# An antibody Fv against a bacterial DUF4926 domain-containing protein

The surface this antibody covers on its target, a bacterial DUF4926 domain-containing protein, consists mostly of β-strands, with contributions from helices and loops. It mixes aliphatic and aromatic side chains with several acidic ones.

Target sequence: MREHEPVVILADRREHGLQKGDIGAVVHVYGDGEAYEVEFVSGNGQTVAVLTLAASEIRSLAKTEILHVRELASA

Starting Fv: VH: QVQLQQWGAGLLKPSETLSLTCAVYGGEDSYAFMSWIRQPPGKGLEWIGEIDVNGVPNYNPSLKSRVTMSVDTSKNQFSLKVSSVTAADTAVYFCARHDRRKPTDIVWGKGTTVTVSS VL: QSVLTQPPSASGTPGQRVSISCSGSSSDDGEPVVWWYQQLPGTAPKLLIFDNNTRPSGVPDRFSGSKSGTSASLAISGLRSEDEADYYCAALYLKTHVTVFGTGTKVTVL

The two are predicted to dock like this:
């Protein structure tokens, strides 16, 4: 996965308001792709979280996938 | 460019709560997080934990029961509390601001000396 | 819970190469990302190496890092008197998101 690439988180991160299947963007790549900094953004452009994620905690979007939205939980 | 200013109580009695604040001047907030590191006199560095701009902390498991971190985003101030202090908590305490988009952009505070009397 | 062990000291004469090891206990999951810091007396630490082997801008190329499994190494080639300092490895364990500092190595220039 490369910088600016969209990625899918593979497990919930409830403390950050994230769920499995949420889409983020890579903002930094560690080493040869061992880990990533991934930004998750809400529909109004606000950063929800920026997480350090291992390569095993994310995946690339499949070319056959249609993107859907998830409404954030009420605060 | 980014500058940090640290303050807080430097002399405590056993069982008191250590409370330190680190203010950030300049820089972008969205990708930032603050870590806290301490160094007892003549000893090595110990990571206490970190907190992001949304107030989500991650603590050193060995200290987690006594540590609370918080952020006041309106003032760009990060706080550390360590409860039930003992002489073992005597150290220089550093805050360090990180940028997740530019990991080499780490800015360290100058440190705050905390002494726990006996 | 993890311990990163470094030799307590290392020394060399000017121009020599000094290596500092950083050895961890095995963790259940994930390879750590290893960073190296230099700490001059009375100062905050300074980043020397991030992401195992990458030098930030402004760090001389005589500093180099490497990693193999749970072991990492910092090498200082062409040792200079200003390199006399304490050196710490730091590991970020990705599954727990915990950082662990090494025990520290005092480098002395003879």
């Amino acid at each position: 996965m490369r910088e600016h690439e969209p990625v899918v988180i593979l497990a919930d991160r409830r403390e950050h308001g994230l769920q499995k299947g949420d889409i983020g963007a890579v903002v930094h790549v560690y080493g040869d792709g061992e880990a990533y900094e991934v930004e998750f953004v809400s529909g109004n452009g606000q950063t929800v979280a920026v997480l350090t994620l291992a390569a095993s905690e994310i995946r690339s979007l499949a070319k056959t996938e249609i993107l859907h939205v998830r409404e954030l939980a009420s605060a | 460019q980014v500058q940090l200013q640290q303050w807080g109580a430097g002399l405590l009695k056993p069982s008191e709560t250590l409370s330190l604040t680190c203010a950030v001047y300049g820089g972008e907030d969205s990708y930032a997080f603050m870590s806290w590191i301490r160094q007892p006199p003549g000893k090595g560095l110990e990571w206490i934990g970190e907190i992001d701009v949304n107030g989500v902390p991650n603590y050193n498991p060995s200290l987690k029961s006594r540590v609370t971190m918080s952020v006041d985003t309106s003032k760009n101030q990060f706080s550390l509390k360590v409860s039930s202090v003992t002489a073992a908590d005597t150290a220089v305490y550093f805050c360090a601001r990180h940028d997740r988009r530019k990991p080499t952009d780490i800015v360290w505070g100058k440190g705050t000396t905390v002494t726990v009397s006996s | 819970q993890s311990v990163l062990t470094q030799p307590p000291s290392a020394s060399g004469t000017p121009g020599q190469r000094v290596s500092i090891s950083c050895s961890g206990s095995s963790s259940d999951d994930g390879e750590p990302v290893v960073w190296w810091y230099q700490q001059l007396p009375g100062t905050a630490p300074k980043l020397l190496i991030f992401d195992n082997n990458t030098r930030p801008s402004g760090v001389p190329d005589r500093f180099s890092g490497s990693k193999s499994g749970t072991s990492a190494s910092l090498a200082i080639s062409g040792l200079r008197s200003e390199d006399e300092a304490d050196y710490y490895c730091a590991a970020l364990y990705l599954k727990t998101h915990v950082t662990v500092f090494g025990t520290g190595t005092k480098v002395t220039v003879l």

Every structure and outcome here is computed, with binding inferred from models of the complex rather than measured. Numbering is sequential along each chain. Antibody residues carry VH or VL, and all other numbered residues belong to the target. Each variant is compared with the reference, the best design so far.

## 1. VH Phe33→Leu

This variant is a better predicted binder than the starting Fv and becomes the reference. Neither side chain at this CDR-H1 position makes consistent contact with the target. Elsewhere, VH Arg100 now rests against Leu51 and VL His97 against Thr52, so the smaller residue may act indirectly by letting nearby loops settle differently.

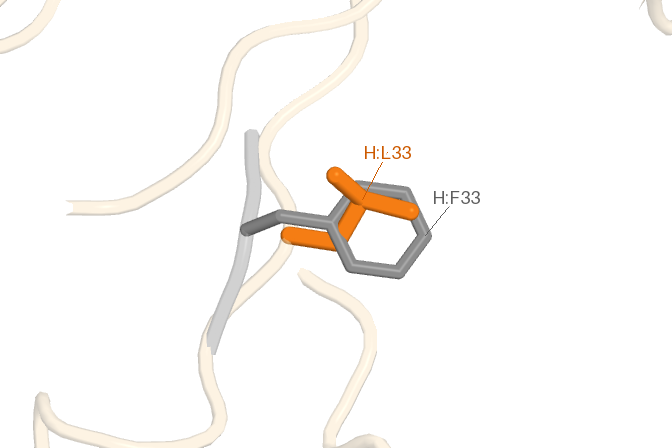
VH Phe33→Leu, with the old side chain gray and the new one orange; target residues, blue in close-ups, are too distant to appear here. Only one of the repeated predictions is pictured each time, with dashes for its possible hydrogen bonds; the text follows the consensus of the predictions, so the two can differ.

## 2. VH Asp52→Phe

Predicted affinity falls. The CDR-H2 aspartate only grazes target His16, and with phenylalanine the complex cannot be modelled reliably. A bulky ring may fit poorly here, but there are no dependable new contacts to confirm that.

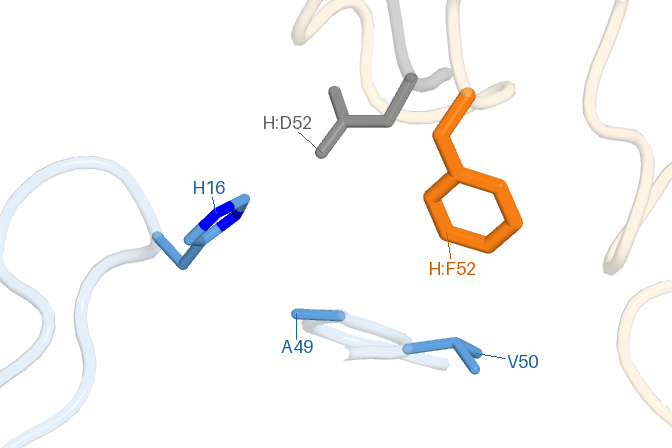
VH Asp52→Phe beside target His16, Ala49 and Val50.

## 3. VH Ser30→Tyr / VH Arg100→Tyr

The pair underperforms in silico. In the reference, VH Ser30 in CDR-H1 touches Thr47. VH Arg100 in CDR-H3 lies against Glu37, Val50 and Leu51, forms a salt bridge with Glu37, and hydrogen-bonds to Thr52 and the Val50 backbone. The variant yields no trustworthy binding geometry. Removing arginine's polar network is a plausible cause, although the two mutations are not separated.

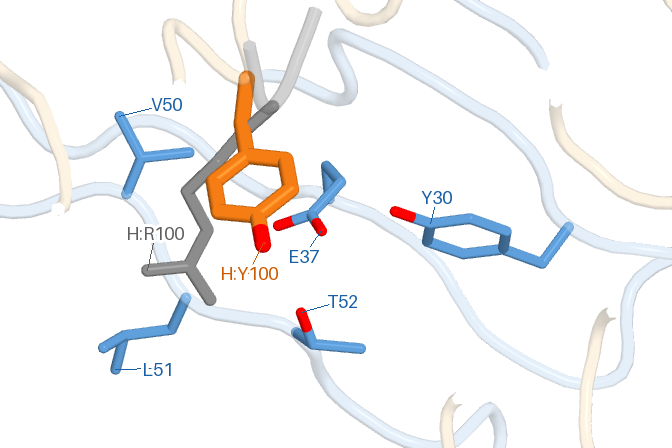
VH Arg100→Tyr with target Tyr30, Glu37, Val50, Leu51 and Thr52.

## 4. VH Tyr31→Trp / VH Asp52→Ser

The result is a predicted loss. VH Tyr31 in CDR-H1 sits against Glu39 and Val50 and hydrogen-bonds to Glu39, whereas tryptophan merely skims these residues and Thr47. VH Ser52 gives up the faint His16 contact. VH Arg101 gains a salt bridge to Glu39, but VH Arg100 loses its packing against Glu37. Tyrosine's hydroxyl suits a carboxylate partner, and the larger indole may be unable to place its own donor equally well.

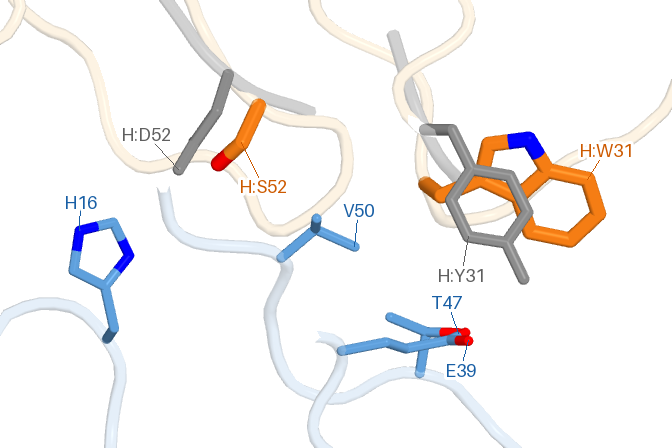
VH Tyr31→Trp / VH Asp52→Ser near target His16, Glu39, Thr47 and Val50.

## 5. VH Pro103→Asn

This variant is a poorer predicted binder. The CDR-H3 proline nestles against the aromatic target residues His28 and Tyr30. Asparagine keeps the His28 contact and adds a hydrogen bond there, but leaves Tyr30. VL Asp51 also loses Tyr30 and its bond to the Gly31 backbone, while VH Arg100 loses Leu51. Proline probably supplies both a nonpolar surface and a loop shape that supports its neighbours.

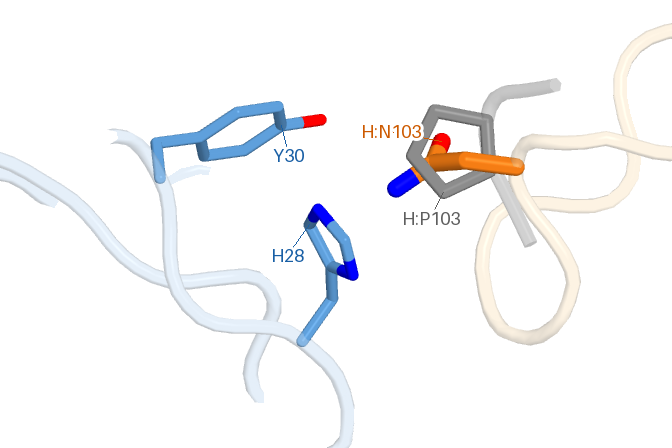
VH Pro103→Asn with target His28 and Tyr30.

## 6. VL Leu94→Val / VL Val98→Thr

Predicted affinity rises sharply, and both CDR-L3 mutations join VH Leu33 in the reference. VL Leu94 reaches only Ala35, while the shorter valine fits against Ala35, Thr52, Leu53 and Ala54. VL position 98 has no persistent target contact with either side chain.

New hydrogen bonds link VL Asp51 to His28 and VL Asn52 to Glu34, and framework VL Lys67 forms a salt bridge with Glu34. In exchange, VH Arg100 releases Leu51, VL His97 releases Thr52, and VL Asp51 loses its Gly31 bond. A compact, β-branched valine may let VL seat more closely, although the threonine could also contribute.

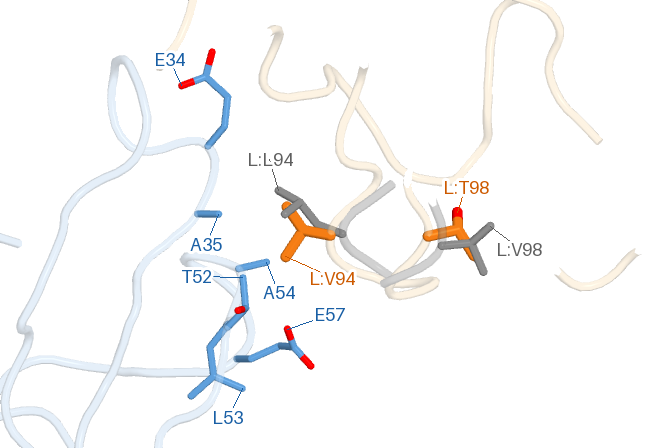
VL Leu94→Val / VL Val98→Thr with target Glu34, Ala35, Thr52, Leu53, Ala54 and Glu57.

## 7. VH Arg100→Lys / VL Val94→Leu

Together these produce a large predicted loss. Lysine preserves the packing, the Glu37 salt bridge and the Val50 backbone bond, but misses Thr52. Its single amino group cannot span as many acceptors as arginine's broad guanidinium. Meanwhile, VL Leu94 touches Ala35 and Ala54 without reaching Thr52 or Leu53, and VL Lys95 parts from Ala54. Both mutations loosen the hold on the same target strand, so they may share the cost.

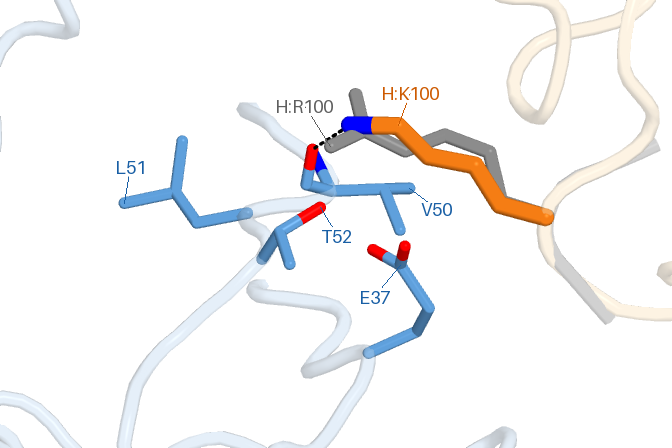
VH Arg100→Lys facing target Glu37, Val50, Leu51 and Thr52.

## 8. VH Asn54→Trp / VL Phe50→Tyr

This variant outperforms the reference in silico, and both mutations are carried forward. VH Asn54 in CDR-H2 offers just a hydrogen bond to the Val48 backbone. Tryptophan retains such a bond and spreads over His16, Thr47, Val48, Ala49 and Val50, a broad patch well suited to an indole. VH Ser30 gains contact with Thr47 and VH Asp52 hydrogen-bonds to His16, while VL Lys95 loses Ala54.

VL position 50, in the framework, makes no lasting target contact before or after. The added packing therefore points toward tryptophan, but its effect is not isolated.

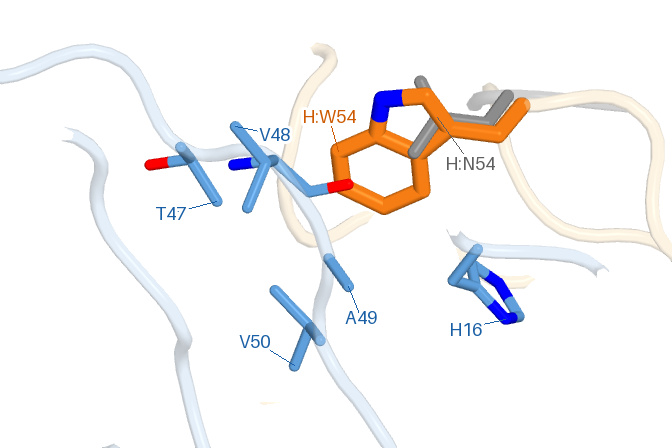
VH Asn54→Trp with target His16, Thr47, Val48, Ala49 and Val50.

## 9. VH Arg100→Leu / VL Glu31→Val

Predicted affinity falls steeply. In CDR-L1, valine replaces a negative charge close to target Glu34 with a packing contact, which looks chemically helpful. However, VH Leu100 retains only packing against Val50, since a hydrocarbon side chain can supply neither a salt bridge nor hydrogen bonds. VH Ser30 also leaves Thr47. Any relief from repulsion appears to be outweighed by the missing arginine.

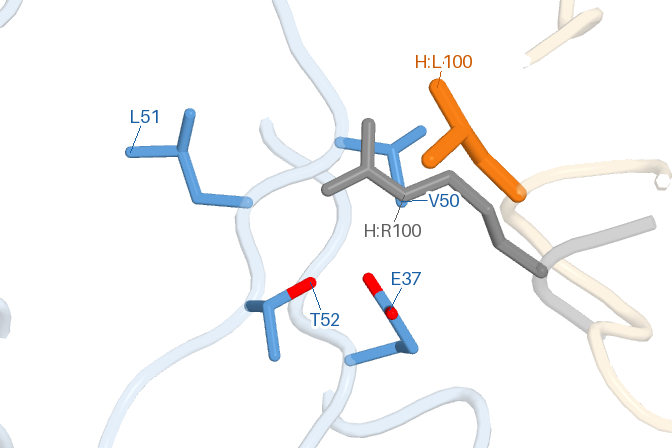
VH Arg100→Leu beside target Glu37, Val50, Leu51 and Thr52.

## 10. VH Arg100→Ser

Serine makes a much poorer predicted binder. It still touches Val50, but the links to Glu37, Thr52 and the Val50 backbone disappear. The disturbance extends into CDR-H1, where VH Tyr31 trades Glu39 for Thr47 and VH Ser30 loses Thr47. As a single mutation, this ties the large loss directly to replacing arginine with a short, neutral residue.

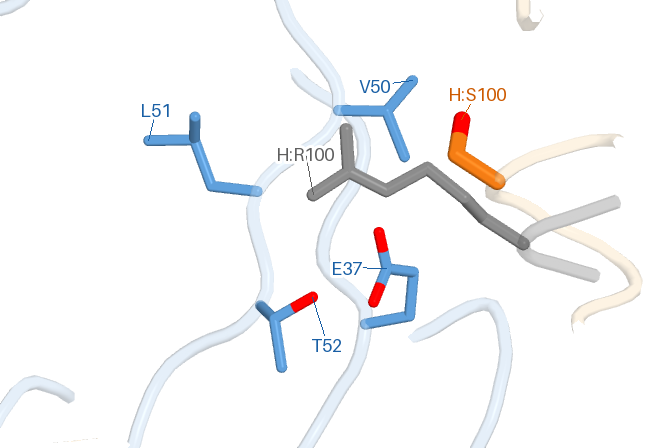
VH Arg100→Ser with target Glu37, Val50, Leu51 and Thr52.

## 11. VH Ser30→Glu / VH Arg100→His

The variant underperforms in silico by a wide margin. Histidine touches Val50 and hydrogen-bonds to Glu37, but it is shorter than arginine and usually neutral, and the salt bridge and the bonds to Val50 and Thr52 are absent. VH Glu30 drops the Thr47 contact and adds negative charge near an acidic surface. VH Tyr31 again shifts from Glu39 to Thr47, while VH Arg101 leaves Val27 to pair with Glu39. That new salt bridge apparently cannot make up the difference.

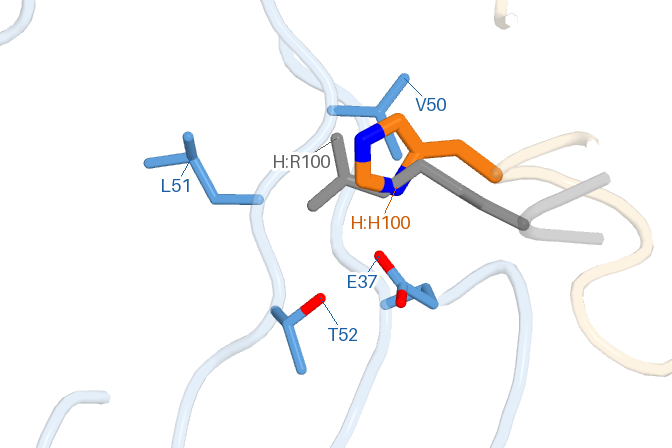
VH Arg100→His near target Glu37, Val50, Leu51 and Thr52.

## 12. VH Arg101→Trp

This mutation brings a predicted loss. Both side chains lie against Val27 from CDR-H3, so the contacts do not explain the result. One possibility is that arginine's positive charge is useful near Glu39 even without a stable salt bridge.

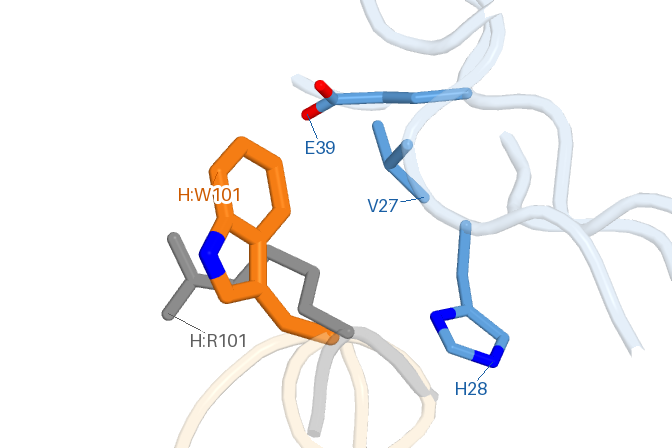
VH Arg101→Trp with target Val27, His28 and Glu39.

## 13. VH Arg100→Tyr

On its own, this substitution gives a large predicted loss. Tyrosine maintains packing against Glu37 and Val50, but forms neither arginine's salt bridge nor its hydrogen bonds. VH Tyr31 takes over Thr47 from VH Ser30, VH Arg101 pairs with Glu39, and VL Asp51 touches Gly31. Filling the space seems insufficient when the charge and donor geometry are missing.

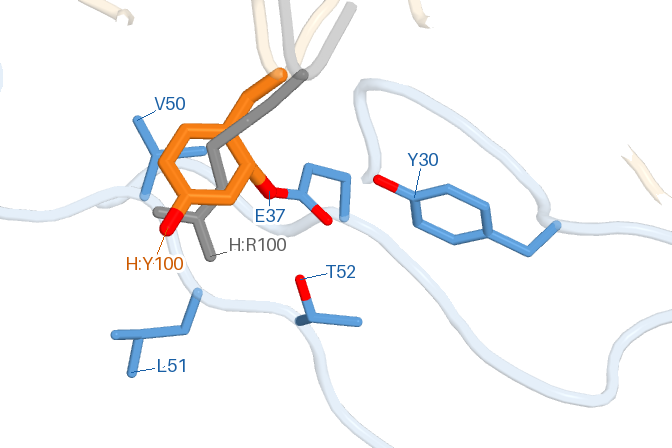
VH Arg100→Tyr among target Tyr30, Glu37, Val50, Leu51 and Thr52.

## 14. VL Lys95→Ser

Predicted affinity is essentially unchanged, and the reference keeps lysine. Neither residue at this CDR-L3 position engages the target consistently, which fits its tolerance of the swap. Neighbouring VL Val94 loses Thr52 at no evident cost.

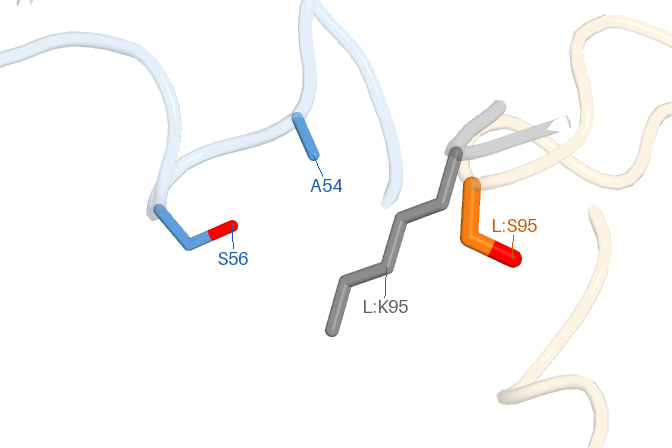
VL Lys95→Ser near target Ala54 and Ser56.

## 15. VH Trp54→Phe / VH Arg100→Lys

This combination is a poorer predicted binder. Phenylalanine still covers Thr47, Val48 and Ala49, but loses His16, Val50 and the Val48 backbone bond, consistent with a smaller ring that lacks the indole NH. The bond from VH Asp52 to His16 also goes. Lysine again keeps its interactions with Glu37 and Val50 while missing Thr52. Each conservative mutation thus preserves only part of the original role, and their costs cannot be separated.

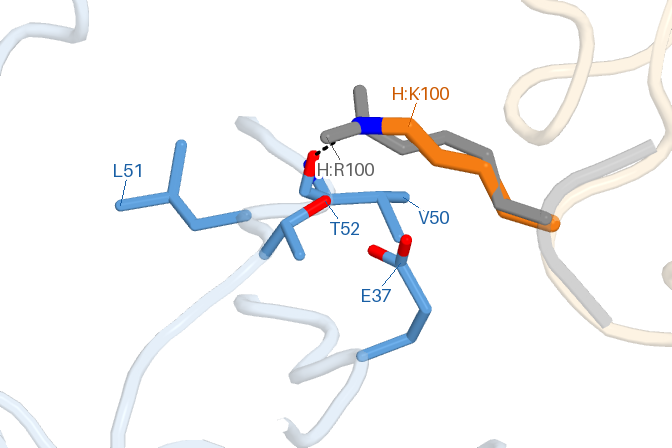
VH Arg100→Lys alongside target Glu37, Val50, Leu51 and Thr52.

## The resulting Fv and what the target favors

Variant 8 is the best overall and a far better predicted binder than the starting Fv. It carries VH Phe33→Leu / VH Asn54→Trp / VL Phe50→Tyr / VL Leu94→Val / VL Val98→Thr.

Final Fv: VH: QVQLQQWGAGLLKPSETLSLTCAVYGGEDSYALMSWIRQPPGKGLEWIGEIDVWGVPNYNPSLKSRVTMSVDTSKNQFSLKVSSVTAADTAVYFCARHDRRKPTDIVWGKGTTVTVSS VL: QSVLTQPPSASGTPGQRVSISCSGSSSDDGEPVVWWYQQLPGTAPKLLIYDNNTRPSGVPDRFSGSKSGTSASLAISGLRSEDEADYYCAALYVKTHTTVFGTGTKVTVL

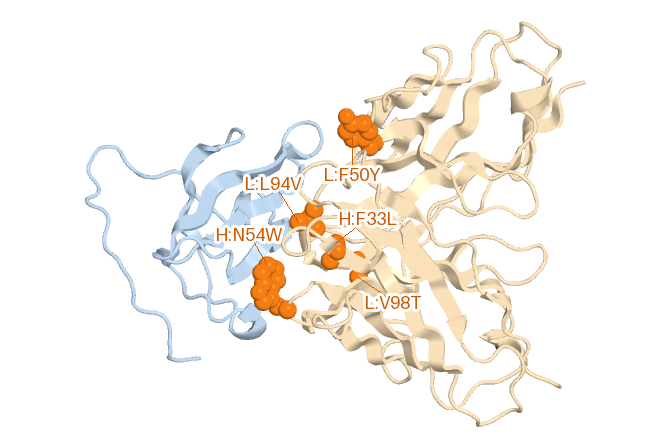
The whole final complex, with the target pale blue, the binder pale orange and side chains that differ from the start as orange spheres.

The predictions most consistently favor arginine at VH 100, where one side chain joins Glu37, the Val50 backbone and Thr52. Around it, they favor VH Tyr31 as a donor to Glu39, VH Arg101 against Val27, a rigid VH Pro103 beside His28, and leucine over phenylalanine at the noncontacting VH 33. Paired mutations support a broad, hydrogen-bonding aromatic at VH 54 for the stretch from Thr47 to Val50, and a compact valine at VL 94 for the patch around Ala35 and Leu53. Polar partners complete the modelled interface, with VL Asp51 at His28 and VL Asn52 and VL Lys67 at Glu34.

The predictions disfavor a bulky ring at VH 52, the longer leucine at VL 94 and, above all, replacements at VH 100 that keep some packing but surrender arginine's charge and hydrogen bonds.